Notes on designing a minibinder for the ribosomal protein uL23

The target is the large ribosomal subunit protein uL23 from Pseudothermotoga lettingae.

Target sequence: MNQQKLTHYDILIKPITTEKTMLDREKRKYVFEVNVLSNKALVKNAVESLFNVKVEKVNISLVKPKPKRRGRFEGKTRRWKKAVVTLKEGYTIKELEGQQ

Starting binder sequence: SYEEEEREAKREIKRLEKAYEKVKEAVDKGEHKDEDNREKLLKALIQSIFAINDIFYRGFRFENAKELHEKLFELKNFVMQ

In silico complex, binder last:
Amino acid sequence: MNQQKLTHYDILIKPITTEKTMLDREKRKYVFEVNVLSNKALVKNAVESLFNVKVEKVNISLVKPKPKRRGRFEGKTRRWKKAVVTLKEGYTIKELEGQQ
Amino acid sequence: SYEEEEREAKREIKRLEKAYEKVKEAVDKGEHKDEDNREKLLKALIQSIFAINDIFYRGFRFENAKELHEKLFELKNFVMQ
């Protein structure tokens, strides 16, 4: 079933790298910006396929961009999704670690 | 500006094409059989995949970028197996 025609190529947009998310990786939690049309099942499959790991759970948050109080906002008010992916015990994503 | 972003995206695709060719040559020579090299090659392939994902998400879906994206996934899958 080709729901939404989203392939795993299009689900994960980029890893989110901040001081907090780097600390969360010690708890097997990896944070990504994901396609707004994605859901937990699509994100799980994309992470498992891309990194060859097993996912315990996915938590998705819809993030709203803050509006500017001055001037006009057009074309840049899109919501985006943040996914916190928790891996099963024993798994890490080596391709995101040790590079920074 | 949009024009500057488009030019930057085209340059990035060219850089990623060259990166793909280097990884492909290393894999053809069997360098991925060494665990440290395998990990390094996978990091490069995955970073390239994310770079193209970002370009697509910003609206720049060049045909050569789509072709490169598919080749990157194929090579990544081959190295991971």
């Amino acid at each position: 079933m080709n729901q939404q025609k989203l392939t795993h190529y299009d689900i994960l947009i980029k890893p989110i790298t901040t001081e907090k998310t780097m600390l969360d990786r010690e708890k097997r939690k990896y944070v990504f910006e994901v396609n707004v049309l994605s859901n937990k099942a699509l994100v799980k499959n994309a992470v498992e396929s891309l990194f060859n790991v097993k996912v315990e759970k996915v938590n998705i948050s819809l993030v709203k961009p803050k509006p500017k109080r001055r001037g006009r906002f057009e074309g840049k008010t899109r919501r985006w999704k943040k996914a916190v992916v928790t891996l099963k015990e024993g798994y890490t994503i080596k391709e995101l670690e040790g590079q920074q | 500006s949009y024009e500057e972003e488009e030019r930057e995206a085209k340059r990035e695709i060219k850089r990623l094409e060259k990166a793909y060719e280097k990884v492909k040559e290393a894999v053809d020579k069997g360098e991925h059989k060494d665990e440290d090299n395998r990990e390094k090659l996978l990091k490069a392939l995955i970073q390239s995949i994310f770079a193209i994902n970002d370009i697509f998400y910003r609206g720049f879906r060049f045909e050569n970028a789509k072709e490169l994206h598919e080749k990157l996934f194929e090579l990544k899958n081959f190295v991971m197996q």

The structures and binding effects described below are plausible, but all of them are computed predictions and none has been measured.

Trial 1 takes the starting design as the reference and makes the replacement Y57E. Y57 is on the binder's second helix, where its aromatic ring lies against I13, a strand residue of the target. Glutamate is smaller, has no ring and carries a negative charge. The model suggests that Y57E leaves affinity for the target far lower than before. The reference is unchanged. The model does not settle on a position for E57, so no new contacts can be read. The likely reason is that a charged, ringless side chain is a poor partner for the nonpolar I13.

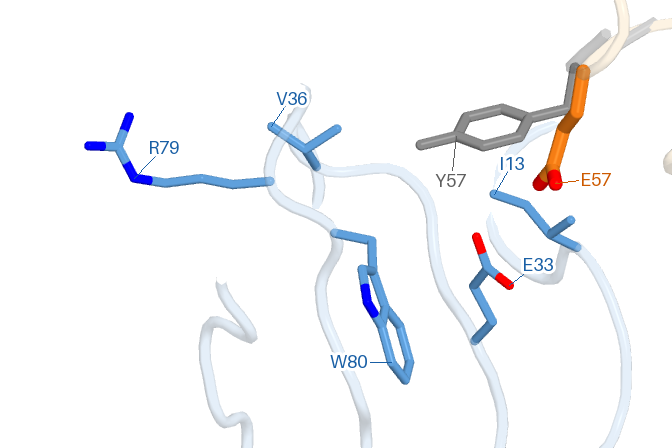
Y57E laid onto the earlier design's pose, with the old side chain in gray, the new one in orange and target residues in blue, among them I13, E33 and W80. Dashes in these pictures mark polar contacts in a single prediction; only those that persist from model to model count as bonds in the text.

Trial 2 makes the replacement N53Q, also on the binder's second helix. The side chain of N53 hydrogen-bonds to the target's backbone at Y9 and L12. Glutamine carries the same amide group on a chain one carbon longer. Honestly, the N53Q mutant looks like a large step backward in the predictions, and the reference stands. The placement of Q53 is uncertain, so the fate of the hydrogen bonds is unknown. Since the chemical group is the same, the extra length is the likely problem: the amide probably no longer fits where the shorter one did.

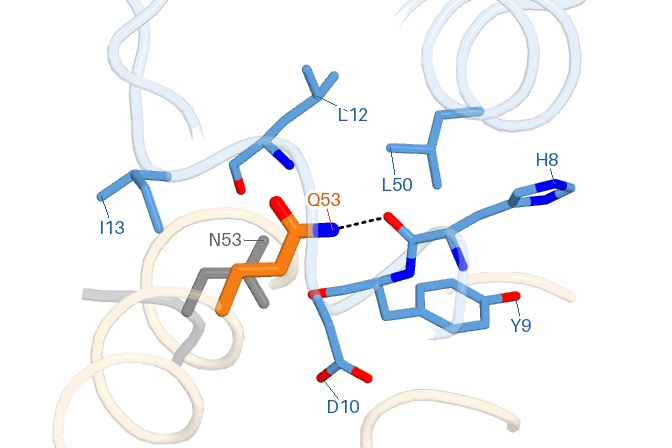
N53Q, shown with target residues Y9, D10, L12 and I13.

Trial 3 makes the replacement F50H. F50 has the broadest set of contacts in the binder: L12, I13, K14, P15 and F32 on one side, L50 and F51 of a target helix on the other. Histidine keeps an aromatic ring, but a smaller and more polar one. What F50H produces, where the target is concerned, is much weaker predicted binding. The reference does not move. H50 has no reliable position in the model. A plausible reading is that a polar ring gives up too much in a largely nonpolar pocket, so being aromatic is not enough here.

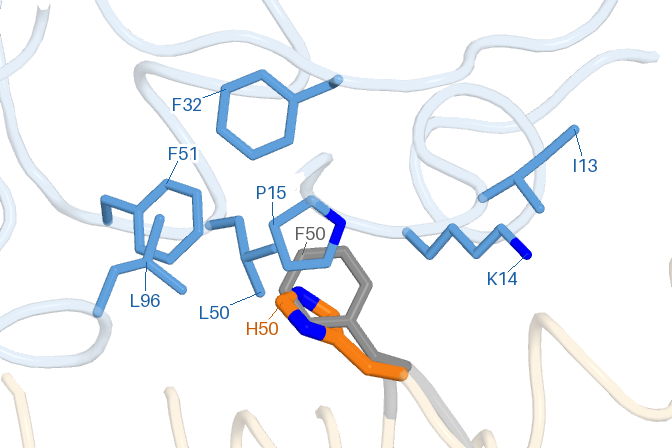
F50H laid onto the earlier design's pose, with target residues I13, P15, F32, L50 and F51.

Trial 4 combines two replacements on the binder's third helix, F73V/M80K. F73 lies against the target's Y9 and L50, and M80 against F51 and N52. Consequence of F73V/M80K: weakened binding, by prediction, and the reference is kept. V73 still reaches Y9 but loses L50. K80 keeps both of its neighbors and adds a salt bridge with the target's E95. Elsewhere, K76 loses its hydrogen bond to the backbone of S49. The smaller V73 probably fills less of the space near L50, but the two replacements came together, so the loss cannot be assigned to either.

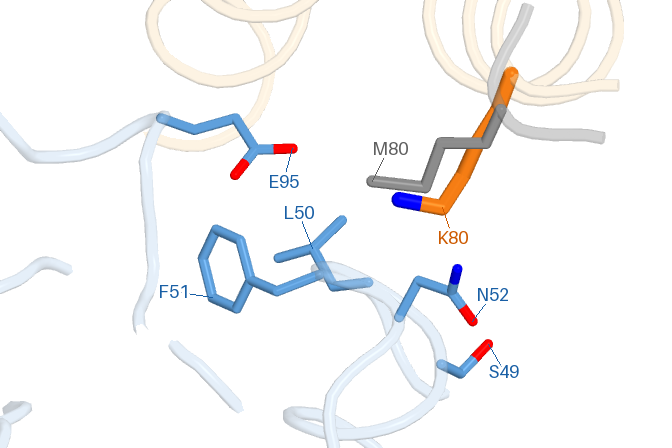
M80K, shown with target residues F51, N52 and E95.

Trial 5 combines Y57Q/F73V. In the reference, Y57 touches I13, and F73 touches Y9 and L50. Glutamine tests position 57 with a polar side chain that has no charge. The model suggests that Y57Q/F73V leaves affinity for the target far lower than before, so the reference remains. Neither new side chain is placed with confidence. Both replacements remove an aromatic ring, which may be the shared fault. Together with trial 1, the result hints that position 57 misses its ring whether or not a charge replaces it, though this pair does not isolate the point.

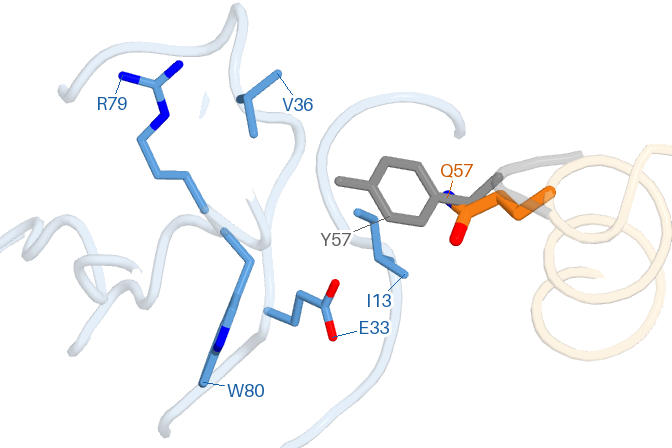
Y57Q, shown with target residues I13, E33 and W80.

Trial 6 makes the replacement K76F. K76, on the third helix, does two jobs: its side chain hydrogen-bonds to the backbone of the target's S49 and also lies along L50. Phenylalanine could in principle do the second job but not the first. Honestly, the K76F mutant looks like a step backward, at least as modelled, and the reference holds. F76 is not reliably placed. The probable reason is that a purely nonpolar ring cannot replace the hydrogen bond to S49.

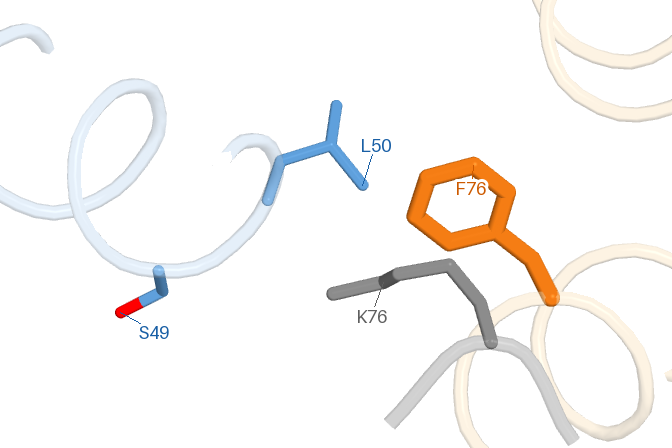
K76F, shown with target residues S49 and L50.

Trial 7 combines K43N/I49E, both on the second helix. K43 lies against the target's E95, and I49 makes only slight contact with L50. One replacement removes a positive charge and the other introduces a negative one. What K43N/I49E produces, where the target is concerned, is much weaker predicted binding, and the reference is retained. The model is unsure of both new side chains. Losing a positive charge near E95 and putting a negative one near the nonpolar L50 are both plausible costs, and the trial cannot separate them.

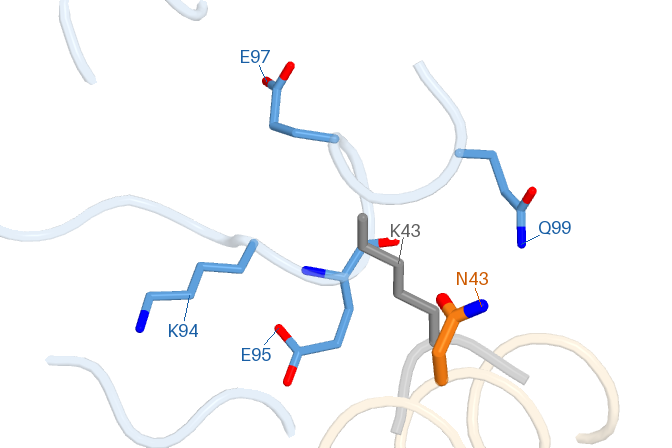
K43N, shown with target residues K94, E95 and E97.

Trial 8 returns to position 43 with a single replacement, K43H. The old residue is again the lysine beside E95. Histidine is shorter and is usually uncharged at neutral pH. Consequence of K43H: weakened binding, according to the model. The reference stays put. H43 turns up against the target's Q99 instead of E95, and F50 loses its contact with I13. The likely reason is the lost lysine charge near the acidic E95, which also fits the asparagine pair in trial 7.

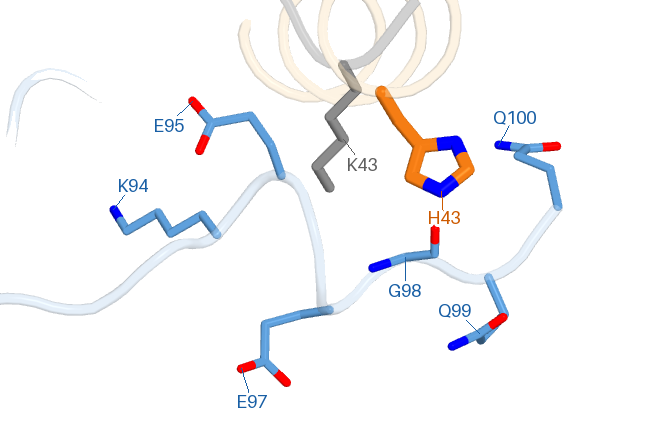
K43H, shown with target residues E95, E97, Q99 and Q100.

Trial 9 makes the replacement N53Y. The residue removed is the asparagine that hydrogen-bonds to the backbone of Y9 and L12. Tyrosine can also form hydrogen bonds, but it is far bulkier. The model suggests that N53Y leaves affinity for the target far lower than before, and the reference carries on as it was. Y53 cannot be located with any certainty. As with glutamine in trial 2, size is the likely obstacle, this time in a more extreme form.

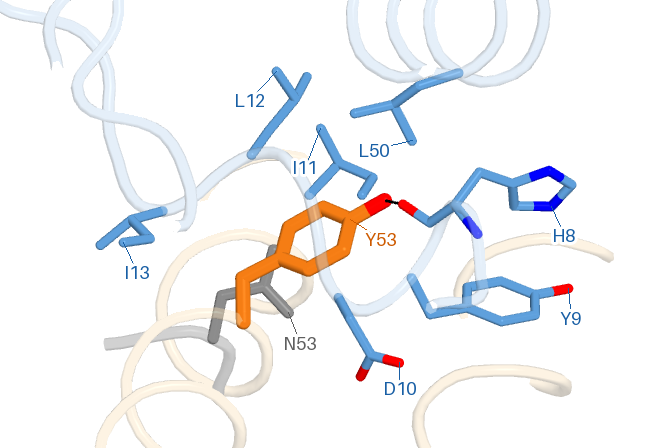
N53Y, shown with target residues Y9, D10, L12 and I13.

Trial 10 combines I46Y/N53L on the second helix. I46 touches the target's F51 and E95, while N53 makes its backbone hydrogen bonds to Y9 and L12. Leucine is close to asparagine in size but cannot form those bonds. Honestly, the I46Y/N53L mutant looks like a large step backward by prediction, and the reference is not replaced. Neither new side chain has a trustworthy position. The loss of hydrogen bonding at position 53 is a reasonable suspect, but I46Y changed at the same time and may share the blame.

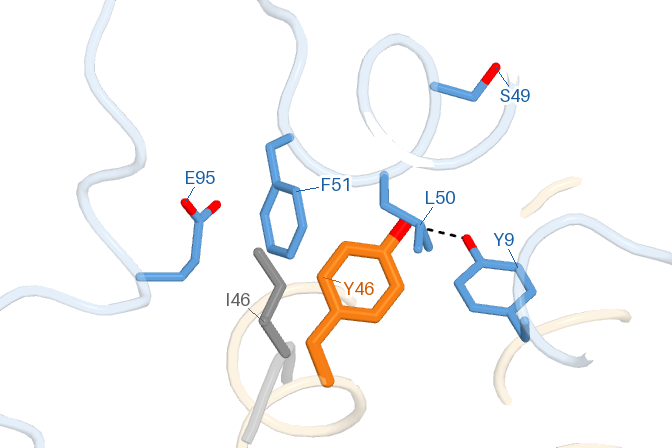
I46Y, shown with target residues L50, F51 and E95.

Trial 11 makes the replacement K76L. The lysine's side chain hydrogen-bonds to the backbone of S49 and lies along L50. Leucine is nonpolar like phenylalanine, but without the ring. What K76L produces, where the target is concerned, is much weaker predicted binding. The reference is untouched. L76 has no dependable pose. Alongside trial 6, the simplest inference is that position 76 needs a polar group that can reach the target's backbone, and that nonpolar character alone does not make up for it.

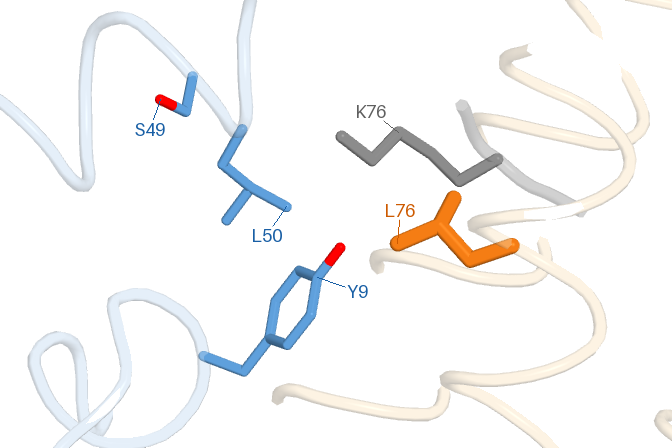
K76L, shown with target residues Y9, S49 and L50.

Trial 12 combines I49W/H69N. I49 has slight contact with L50, and H69, on the third helix, lies against the target's Y9. One replacement adds a large aromatic ring and the other removes a smaller one. Consequence of I49W/H69N: severely weakened binding in the predictions, with no change to the reference. The model leaves both new side chains unresolved. Losing the ring that faces Y9 could explain the result, but so could a poor fit of the tryptophan, and nothing in this trial decides between them.

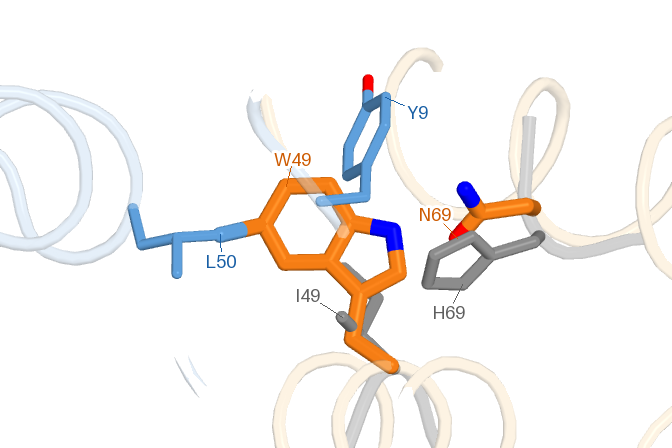
I49W and H69N, shown with target residues Y9 and L50.

Trial 13 makes the replacement M80K on its own, having appeared in a pair in trial 4. M80 touches F51 and N52 near the end of the third helix. The model suggests that M80K leaves affinity for the target lower than before, and the reference is kept. K80 does form a salt bridge with E95 and stays near N52, but its contact with F51 is gone. The lesson is a useful one: a new salt bridge does not guarantee a gain. Here it probably fails to repay the loss of a flexible, nonpolar side chain.

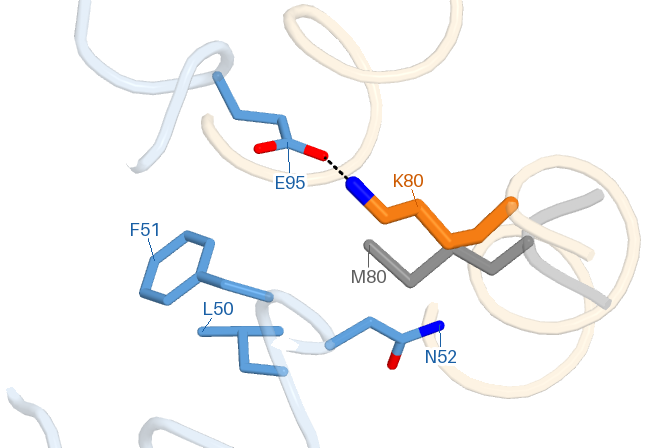
M80K as a single replacement, shown with target residues F51, N52 and E95.

Trial 14 makes the replacement E39L, near the start of the second helix. E39 has only a marginal contact with the target's K94. Leucine gives up the negative charge for a nonpolar side chain. Honestly, the E39L mutant looks like an improvement, as computed, and it becomes the new reference. L39 now rests against both K94 and E95. Removing a negative charge from the neighborhood of E95 probably helps, as may the added nonpolar contact with the carbon chains of these two residues.

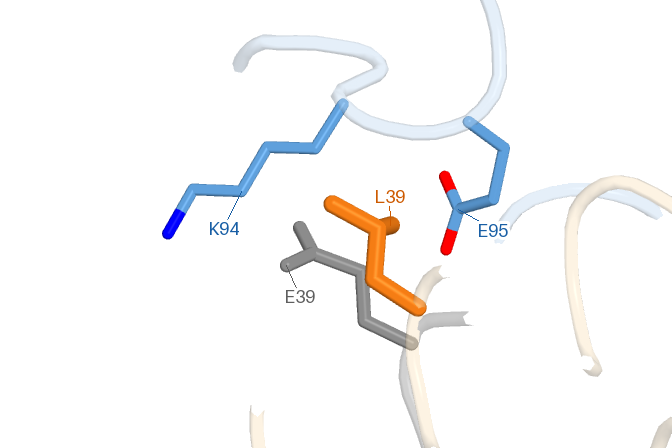
E39L, shown with target residues K94 and E95.

Trial 15 builds on the E39L reference and combines L42N/K76Y. L42 has a faint contact with E95. K76 here hydrogen-bonds to the backbone of both S49 and L50 and lies along L50. What L42N/K76Y produces, where the target is concerned, is weaker predicted binding, so E39L remains the reference. N42 is still only at the edge of E95. Y76 keeps L50 but loses the hydrogen bond to S49. Further off, I46 loses E95, F50 loses L12, and the salt bridge between R61 and the target's D10 disappears. The partial loss of hydrogen bonding at 76 fits the earlier trials there, though L42N may contribute.

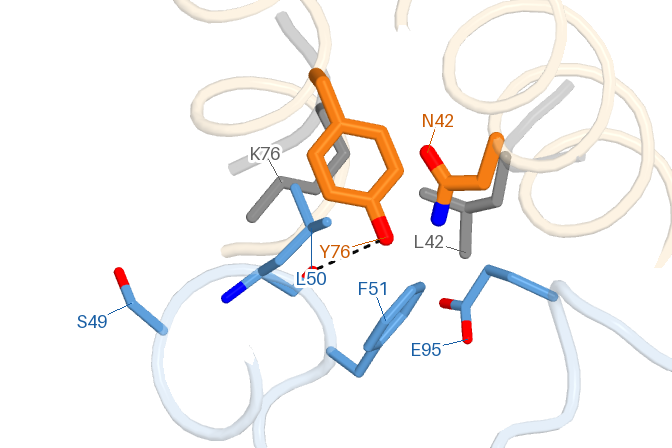
K76Y and L42N, shown with target residues S49, L50, F51 and E95.

Trial 16 combines D36E/I49W. D36 has no steady contact with the target, and I49 has its slight one with L50. Consequence of D36E/I49W: strengthened binding, by prediction. Both replacements join E39L in the new reference. W49 lies against Y9 and L50, E36 still has no steady contact, and L42 now touches E95. The large aromatic side chain at 49 is the likelier source of the gain, although D36E was not tested alone. The result also casts trial 12 in a new light, since the same tryptophan is acceptable here without H69N.

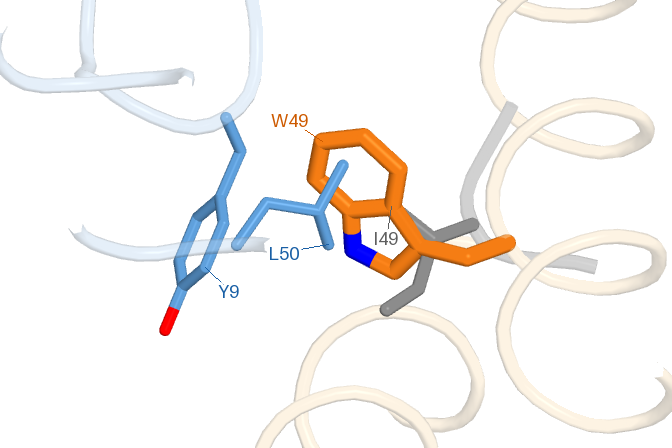
I49W, shown with target residues Y9 and L50.

Trial 17 combines D54E/F73W on that reference. D54 has no steady contact with the target, while F73 touches Y9, S49 and L50. One replacement lengthens an acidic side chain and the other enlarges an aromatic one. The model suggests that D54E/F73W leaves affinity for the target higher than before, and both replacements are carried into the reference. E54 now reaches K14, a residue of opposite charge. W73 keeps S49 and L50 but exchanges Y9 for H8. Either change could plausibly help, and the trial does not divide the credit.

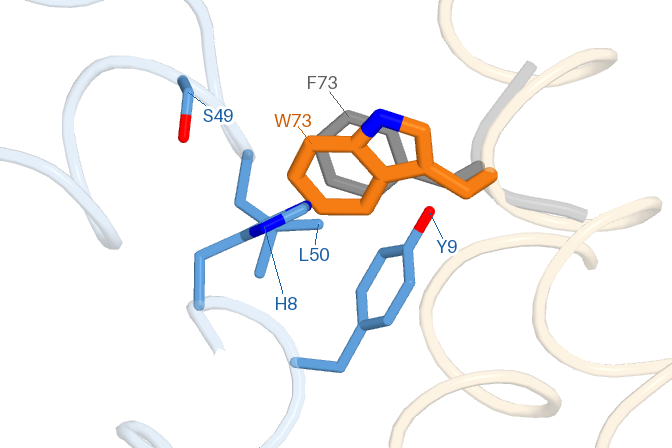
F73W, shown with target residues H8, Y9, S49 and L50.

The best design overall is the one from trial 17, which carries E39L, D36E, I49W, D54E and F73W. It is predicted to bind far better than the starting design, and its interface is modelled with confidence.

Final binder sequence: SYEEEEREAKREIKRLEKAYEKVKEAVDKGEHKDEENRLKLLKALIQSWFAINEIFYRGFRFENAKELHEKLWELKNFVMQ

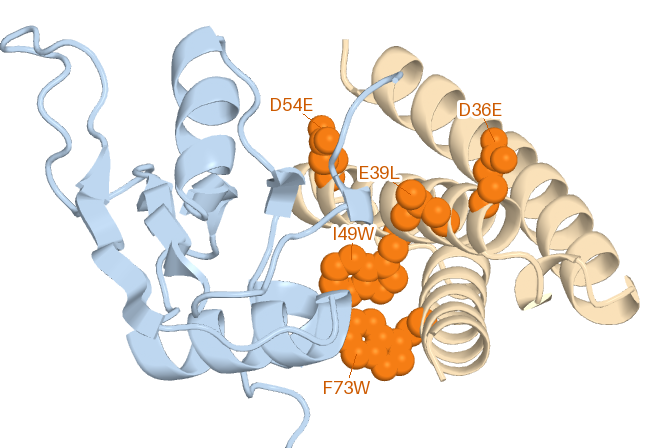
The whole final complex, with the target in pale blue, the binder in pale orange and the side chains that differ from the start as orange spheres.

What does this target want from a binder? The predictions favor a second helix with F50 at its center, set among L12, I13, K14, P15, F32, L50 and F51 of the target; a polar ring there is costly. Beside it, N53 should stay: longer, bulkier and nonpolar substitutes all accompany large predicted losses, though leucine was tried only in a pair. Position 57 favors tyrosine, which in the final model touches I13 and hydrogen-bonds to E33.

Around the target's L50, the predictions favor large aromatic side chains at 49 and 73, with the caution that each tryptophan arrived with a second replacement. K76 should keep its hydrogen bonds to the backbone of S49 and L50, since phenylalanine, leucine and, in a pair, tyrosine all fare worse. H69, against Y9, is probably worth keeping, but its only test was in a pair.

Near the acidic E95, the predictions favor a lysine at 43 and a leucine at 39, and they advise against a negative charge at 39. Positive charge is not welcome everywhere, however: at 80, methionine beats lysine even though the lysine reaches E95. An acidic side chain at 54, long enough to reach K14, may also help. Above all, avoid trading a well-fitted nonpolar contact or a backbone hydrogen bond for a new side chain that merely looks similar or adds a charge.